# Nanobody variants against sturgeon protein S100

The target is protein S100 from Acipenser: MSQLEGAMATIVSVFYKYAGKEGNQQTLSNVELKDLIKNELSKYLGNPKDQGSVDAIMKKLDDNKDGQVDFNEYLVLIGAITMLSNAMKDQKKK

The starting nanobody, numbered sequentially like the target rather than by an antibody scheme, is: QVQLAESGGGLVQAGGSLRLSCAASGRTDDLFVMGWFRQAPGKERDFVAGIWVLSGNTYYADSVKGRFTITRDNYKNTLYLQMDSLKPEDTAVYYCKGVGLRFRSGYAYTVWGQGTLVTVSS

Computed backbone of the complex, before any changes:
Amino acid sequence: MSQLEGAMATIVSVFYKYAGKEGNQQTLSNVELKDLIKNELSKYLGNPKDQGSVDAIMKKLDDNKDGQVDFNEYLVLIGAITMLSNAMKDQKKK
Amino acid sequence: QVQLAESGGGLVQAGGSLRLSCAASGRTDDLFVMGWFRQAPGKERDFVAGIWVLSGNTYYADSVKGRFTITRDNYKNTLYLQMDSLKPEDTAVYYCKGVGLRFRSGYAYTVWGQGTLVTVSS
Repeated sequence: MSQLEGAMATIVSVFYKYAGKEGNQQTLSNVELKDLIKNELSKYLGNPKDQGSVDAIMKKLDDNKDGQVDFNEYLVLIGAITMLSNAMKDQKKK
Repeated sequence: QVQLAESGGGLVQAGGSLRLSCAASGRTDDLFVMGWFRQAPGKERDFVAGIWVLSGNTYYADSVKGRFTITRDNYKNTLYLQMDSLKPEDTAVYYCKGVGLRFRSGYAYTVWGQGTLVTVSS
């Protein structure tokens, strides 16, 4: 299994690690997204003790306004963070 | 889209301090990363400092660590760079950079301000 294939599998497994604790196993609720951000993305998105930060992200991701984030919307978040990280990589050369 | 406007540049003596401001306007809710870059005459534009908007996490070029502090005022949508213990080699045009995200469109974009000149004399 290639390094890239392993990373893709991890992206998938992380989503389902948090999804469904509150019923729907195919989507992330506000609480589940907060837990995912806290445990997996805190470097980029912060500690979700600030509800405003998570609500802002939920609002940007939740296209149909149902308070749930599906896998496709989660991938948008992952892609966005990846693009930000890439735009910053040359800055370490200073 | 987002517009950025820098201010606060000027002439300062070595060892002095200066505070730069970058006011963001327009679609400021798009912004997830902001930062400062600088360009000395005849040189490439170099990274100075950055901030992740939502986490508040900051990061700095080695050449400015301990002397410069990046902060952001969420209410005013304004980015600051506090520059202390200034050296002649800090002389440059300083640029504000923003990286915005359009989640629904799935794309990121970069915006730059027009720059503000900082001159540090010995």

Every structure here is a prediction, and each mutation's effect is inferred from the computed interface, not measured.

## 1. L101M/Y107R

We begin with two mutations in the nanobody's CDR3. The starting design has no reliable pose, so we cannot say what L101 or Y107 touches.

The modelled interface improves, and this variant becomes the incumbent, the design we build on and compare against. M101 lies against target A80 and M83, while R107 finds no steady partner. A flexible methionine plausibly suits this nonpolar helix surface, but either mutation could be responsible.

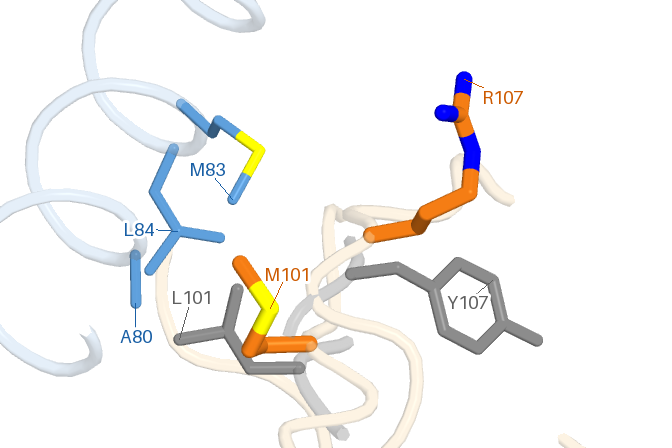
L101M/Y107R near target A80, M83 and L84, with old side chains in gray, new ones in orange and target residues in blue. These views use one predicted model apiece and draw its polar contacts as dashes; a bond that most other predictions lack is treated as absent in the text.

## 2. L54I/S55E

Now to CDR2. L54 rests on target L45 and I57. S55 hydrogen-bonds to the backbone of target K43 and leans on Y44 and L45.

Predicted binding is far weaker, so we keep the incumbent. The model can no longer place the nanobody with confidence. Glutamate may be too large and too charged to sit so near the target backbone, although isoleucine's branching could also interfere.

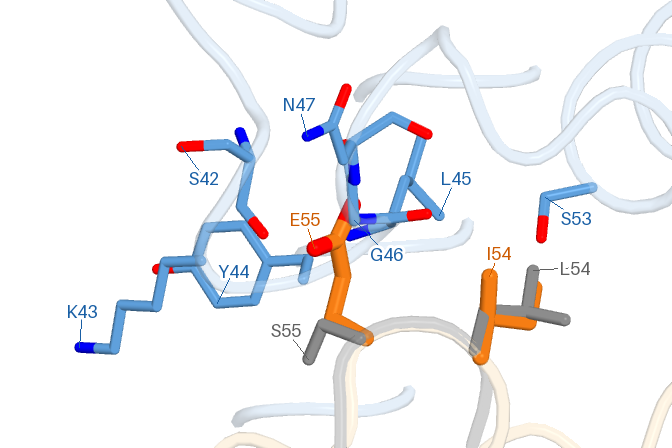
L54I/S55E laid onto the earlier design's pose, near target K43, Y44 and L45.

## 3. F32D/N57F

F32, in CDR1, lies against target K60 and L84. N57, in CDR2, touches target K43 and hydrogen-bonds to its backbone.

The pair is predicted to be beneficial, and both mutations join the incumbent. D32 forms a salt bridge with target K60 and still reaches L84, while F57 rests on target K43. Framework F47 also picks up target M88 and K89. Notice the two ways to meet a lysine: an acid for its charge, a ring for its hydrocarbon stem. Either could explain the gain.

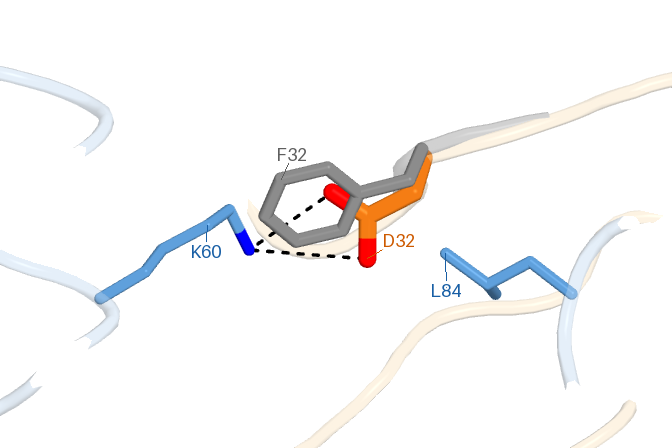
F32D beside target K60 and L84.

## 4. W52Y/S55G

W52, in CDR2, spans target Y44, I81, L84 and S85. Nearby, S55 makes its hydrogen bond to the target K43 backbone.

The modelled interface deteriorates sharply, and we drop the variant. Y52 keeps target Y44 and hydrogen-bonds to S85, but leaves I81 and L84. G55 only grazes the target's S42 to G46 stretch. Losing the serine's hydroxyl while making the loop more flexible is a plausible cause, though the pairing prevents a firm answer.

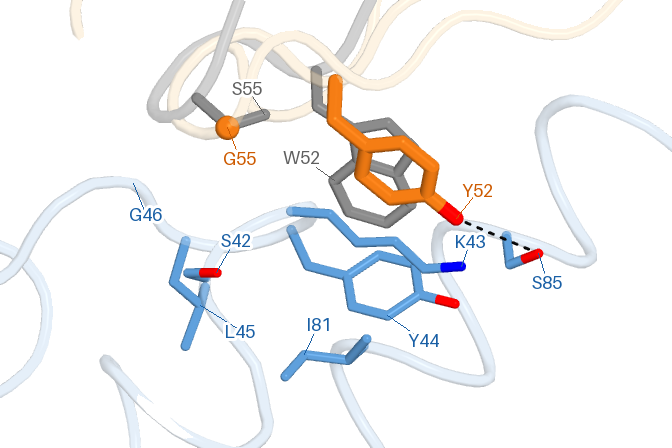
W52Y/S55G near target K43, Y44, I81 and S85.

## 5. D32Y/K97D

D32 holds the salt bridge to target K60. K97, at the base of CDR3, hydrogen-bonds to the backbone of target A87 and touches M88.

This is a much poorer predicted binder, and the incumbent stands. No dependable pose remains. Aspartate is shorter than lysine and cannot donate its hydrogen bond, so K97D is a reasonable suspect, but tyrosine at 32 also removes a charge pair.

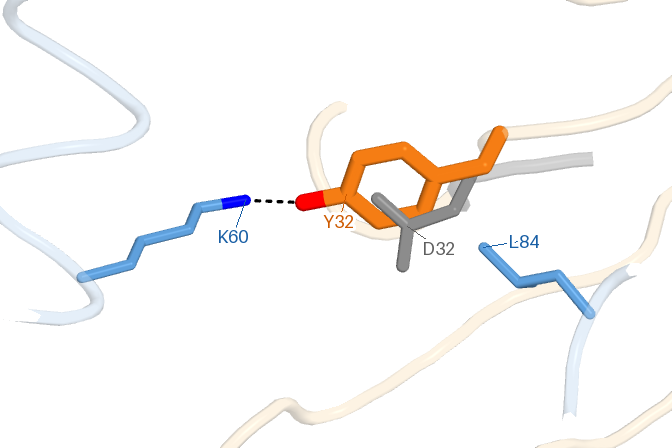
D32Y with target K60 and L84.

## 6. F57G/V99A

Both mutations shrink a side chain. F57 covers target K43, and V99, in CDR3, sits on target L84 and A87.

Together they are predicted to weaken binding greatly, and neither is kept. G57 has no lasting contact, and A99 touches target M88 instead of valine's partners. The likely cost is lost nonpolar burial at one or both sites.

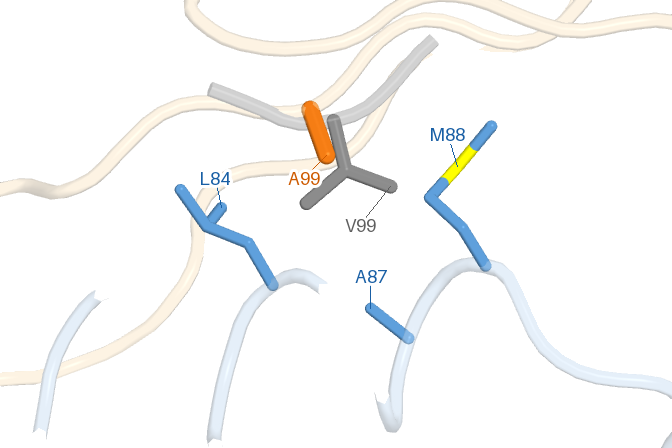
V99A near target L84, A87 and M88.

## 7. Y59P/R104M

Y59, in CDR2, rests on target M88 and hydrogen-bonds to its backbone. R104, in CDR3, has no steady contact in this incumbent.

Predicted binding is weaker, so we move on without them. M104 reaches target L61 and D63, but P59 loses hold of the target, and the nanobody's F103 leaves target V76. Proline has no hydrogen-bond donor and can distort a strand, which may outweigh anything methionine adds.

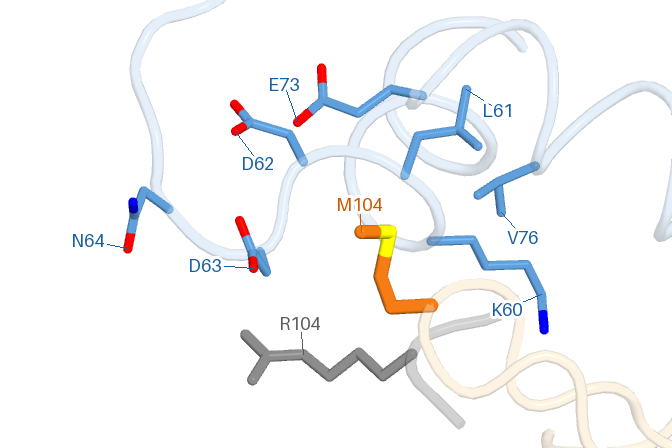
R104M near target L61, D63 and V76.

## 8. D30L/D32E

Back in CDR1, D30 has no regular partner, while D32 pairs with target K60 and touches L84.

The change is predicted to be neutral, and the incumbent stays. E32 preserves the salt bridge and the L84 contact, and L30 remains unengaged. Position 32 seems to accept either acid, and a hydrophobic residue offers little when it has nothing to cover.

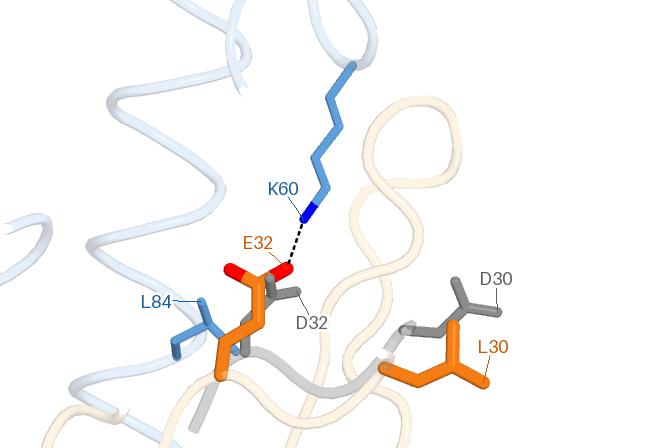
D30L/D32E with target K60 and L84.

## 9. V33M/W52R

V33, in CDR1, contacts target L84 and M88. W52 shares target L84 and extends to Y44, I81 and S85.

The pair is predicted to be strongly deleterious and is discarded. The model finds no convincing pose. Arginine would bring a charge onto a largely nonpolar patch, and methionine might crowd the same area.

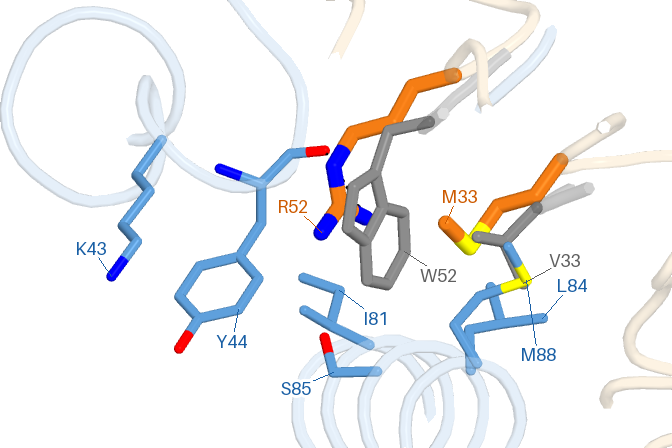
V33M/W52R near target Y44, I81, L84 and M88.

## 10. V33A/W52Y

We stay at those positions, with V33 on target L84 and M88, and W52 across target Y44, I81, L84 and S85.

Predicted binding is stronger, and this becomes the incumbent. A33 retains both of valine's partners. Y52 now touches target K43, Y44, L84 and D90, hydrogen-bonding to D90. Framework F37 gains target K89, and the nanobody's Y59 gains target D90. The salt bridge from D32 disappears, so it appears dispensable.

Recall that W52Y fared badly alongside S55G. Here the serine is intact, and the smaller alanine may let the ring settle differently. The effect of a mutation can depend on its neighbors.

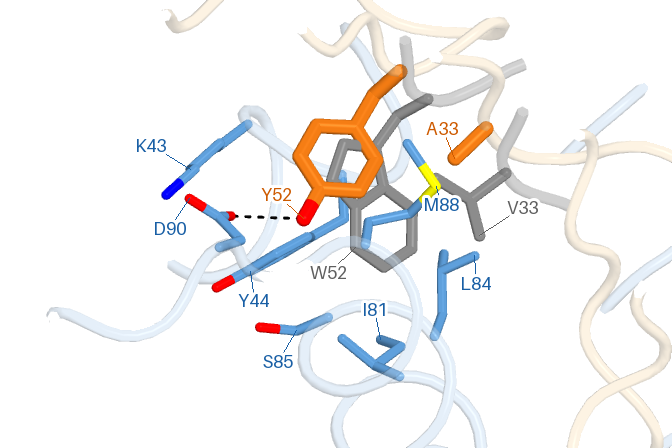
V33A/W52Y near target Y44, L84, M88 and D90.

## 11. L54W/R107W

Next come two tryptophans. L54 contacts target L45 and S53, while R107 merely brushes target M83.

The modelled interface deteriorates, and we keep neither. W54 holds target L45 but loses S53, and W107 settles on target M83. Meanwhile R104, which the incumbent engages, loses target V76 and its hydrogen bond to the L61 backbone. The added bulk may displace CDR3.

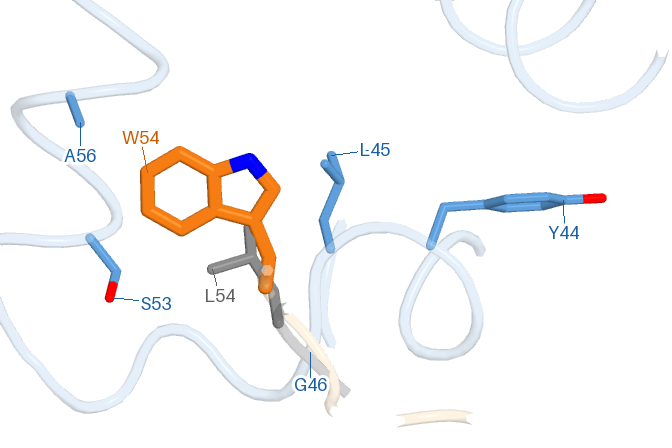
L54W near target L45 and S53.

## 12. Y59K/F103Y

Y59 hydrogen-bonds to the target M88 backbone and touches D90. F103, in CDR3, nestles among target K60, L61, V76, L77 and A80.

We get a far poorer predicted binder, leaving the incumbent in place. K59 keeps the backbone bond but loses target D90, as does the hydrogen bond from the nanobody's Y52. Y103 no longer reaches target L77. Its hydroxyl may fit poorly in this hydrophobic pocket, though the disruption around target D90 could matter as much.

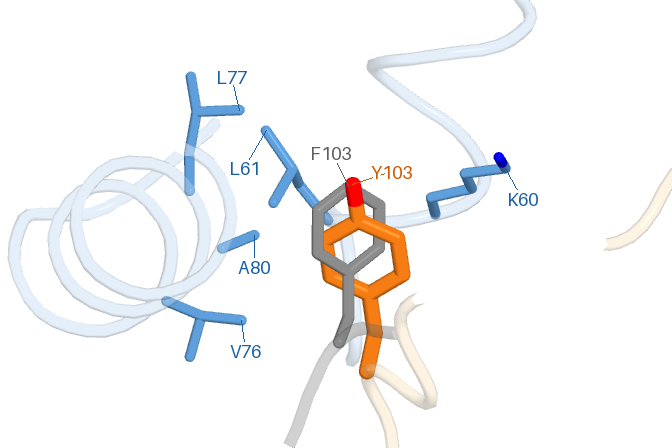
F103Y among target K60, L61, V76, L77 and A80.

## 13. M101Y/G106F

In CDR3, M101 now lies across target A80, I81 and L84, and G106 skims target M83.

These mutations are predicted to weaken binding and are set aside. Y101 contacts target A80 and M83, giving up I81 and L84. F106 gains target V76 and M83, but R104 loses its hydrogen bond to the target K60 backbone. Rigid rings may follow this surface less well than flexible methionine and glycine.

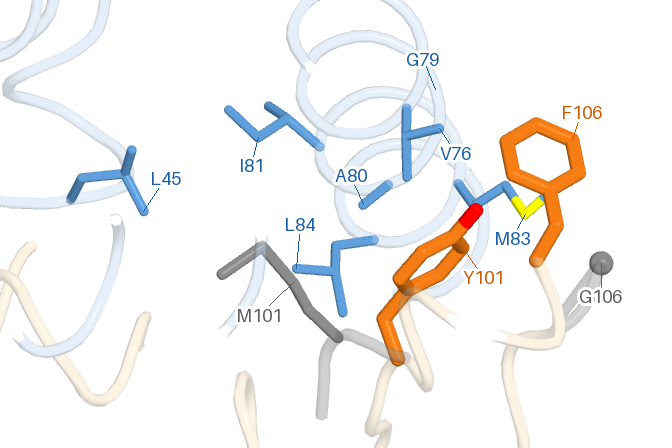
M101Y/G106F near target V76, A80, I81, M83 and L84.

## 14. S55T/F103Y

S55 touches target K43 and hydrogen-bonds to its backbone. F103 occupies the pocket around target L61, V76 and L77.

Predicted binding is much weaker, and the incumbent remains. The pose shifts: T55 bonds to the backbone of target L45 instead, and Y103 loses target L61 and L77. Both variants with Y103 lose L77, suggesting that the pocket prefers phenylalanine, although neither isolates the mutation.

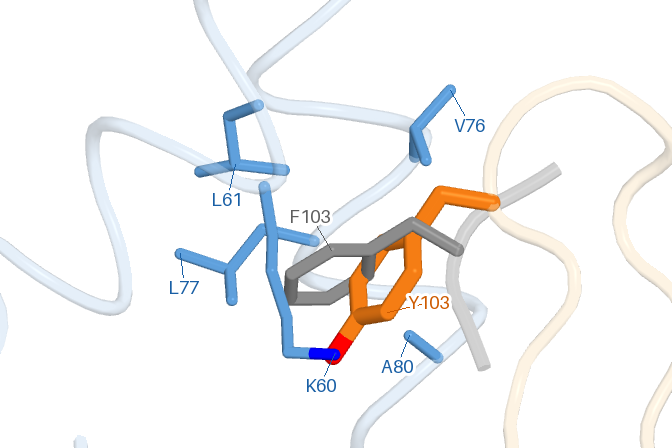
F103Y beside target L61, V76, L77 and A80.

## 15. Y52F/M101L

Y52 hydrogen-bonds to target D90 through its hydroxyl, and M101 covers target A80, I81 and L84.

The combination is predicted to be deleterious, so it is not retained. F52 keeps the ring contacts and adds target M88, but cannot make the hydrogen bond. L101 misses target I81, and R104 loses target V76 and its L61 backbone bond. The missing hydroxyl, leucine's shorter reach or both may be to blame.

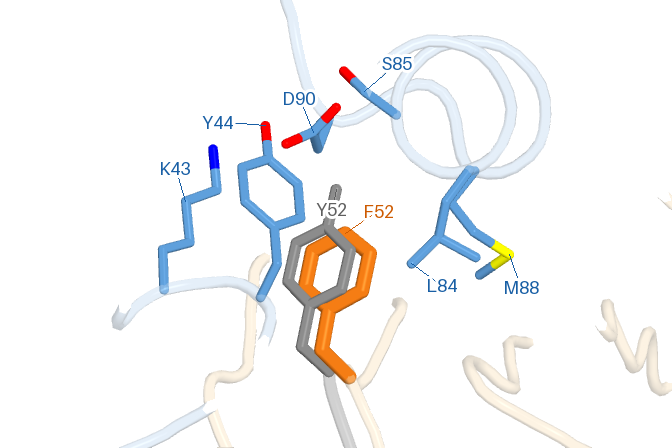
Y52F near target Y44, L84, M88 and D90.

## 16. G35M/R107Y

G35, in CDR1, is only faintly in touch with target M88, as is R107 with target M83.

The modelled interface deteriorates severely, and we reject the pair. M35 presses on target M88, while Y107 stays marginal. The nanobody's A33 loses target M88, and framework F37 and F47 both lose target K89. Glycine probably leaves room that the target's methionine needs.

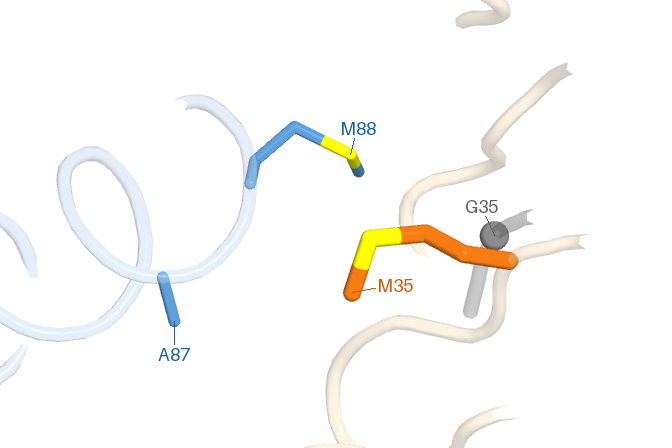
G35M beside target A87 and M88.

## 17. S55N/F57Y

S55 and F57 both rest on target K43, with the serine bonded to its backbone.

The result is a much poorer predicted binder, and it is not adopted. N55 hydrogen-bonds to the backbone of target S42 and K43, and Y57 stays on K43. Those local contacts do not explain so large a drop. Elsewhere, Y52 leaves target K43 and R104 loses target V76 and its K60 backbone bond, so a larger residue at 55 may unsettle the wider fit.

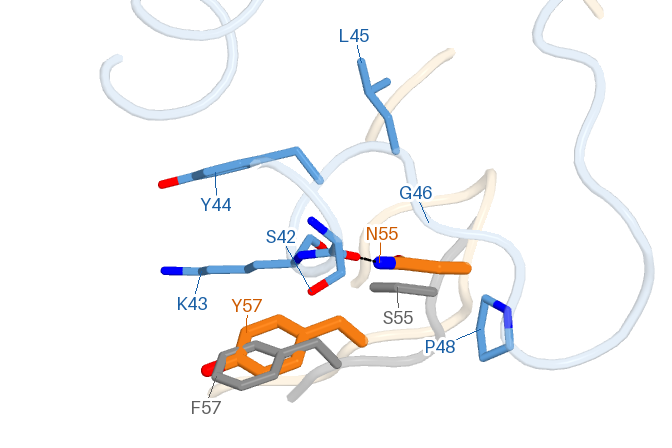
S55N/F57Y near target S42, K43 and G46.

## The final design and what the predictions favor

The best design is variant 10, carrying F32D/V33A/W52Y/N57F/L101M/Y107R. It is a far better predicted binder than the start, with a confidently modelled interface.

Its sequence is: QVQLAESGGGLVQAGGSLRLSCAASGRTDDLDAMGWFRQAPGKERDFVAGIYVLSGFTYYADSVKGRFTITRDNYKNTLYLQMDSLKPEDTAVYYCKGVGMRFRSGRAYTVWGQGTLVTVSS

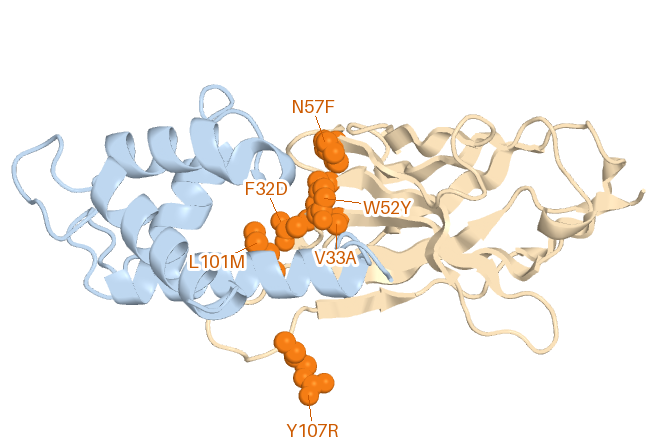
The final complex, with the target in pale blue, the nanobody in pale orange and side chains that differ from the start as orange spheres.

So what does this target want? Since the mutations came in pairs, each preference is an inference. The predictions favor close-fitting hydrophobic cover of the target helix from V76 to M88. On the nanobody, that means phenylalanine at 103 for the pocket at target L61, V76 and L77, methionine at 101 over target A80, I81 and L84, and valine at 99 with alanine at 33 on target L84 and M88. Glycine at 35 leaves space beside them.

In CDR2, they favor tyrosine at 52 reaching target D90, leucine at 54 on target L45, and phenylalanine at 57 on target K43. Serine looks important at 55, since every variant replacing it is predicted to bind far more weakly.

Around the edge, the nanobody's Y59, K97 and R104 supply hydrogen bonds to the target backbone, R104 also pairs with target D63, and framework F37 and F47 cover target K89. An acid is tolerated at 32, but its salt bridge appears optional.

The predictions argue against arginine at 52, a hydroxyl at 103, removing the polar side chain's hydrogen bond at 59 or 97, and extra bulk at 35, 54, 55 or 106. Above all, they disfavor gaining a local contact at the expense of the fit elsewhere.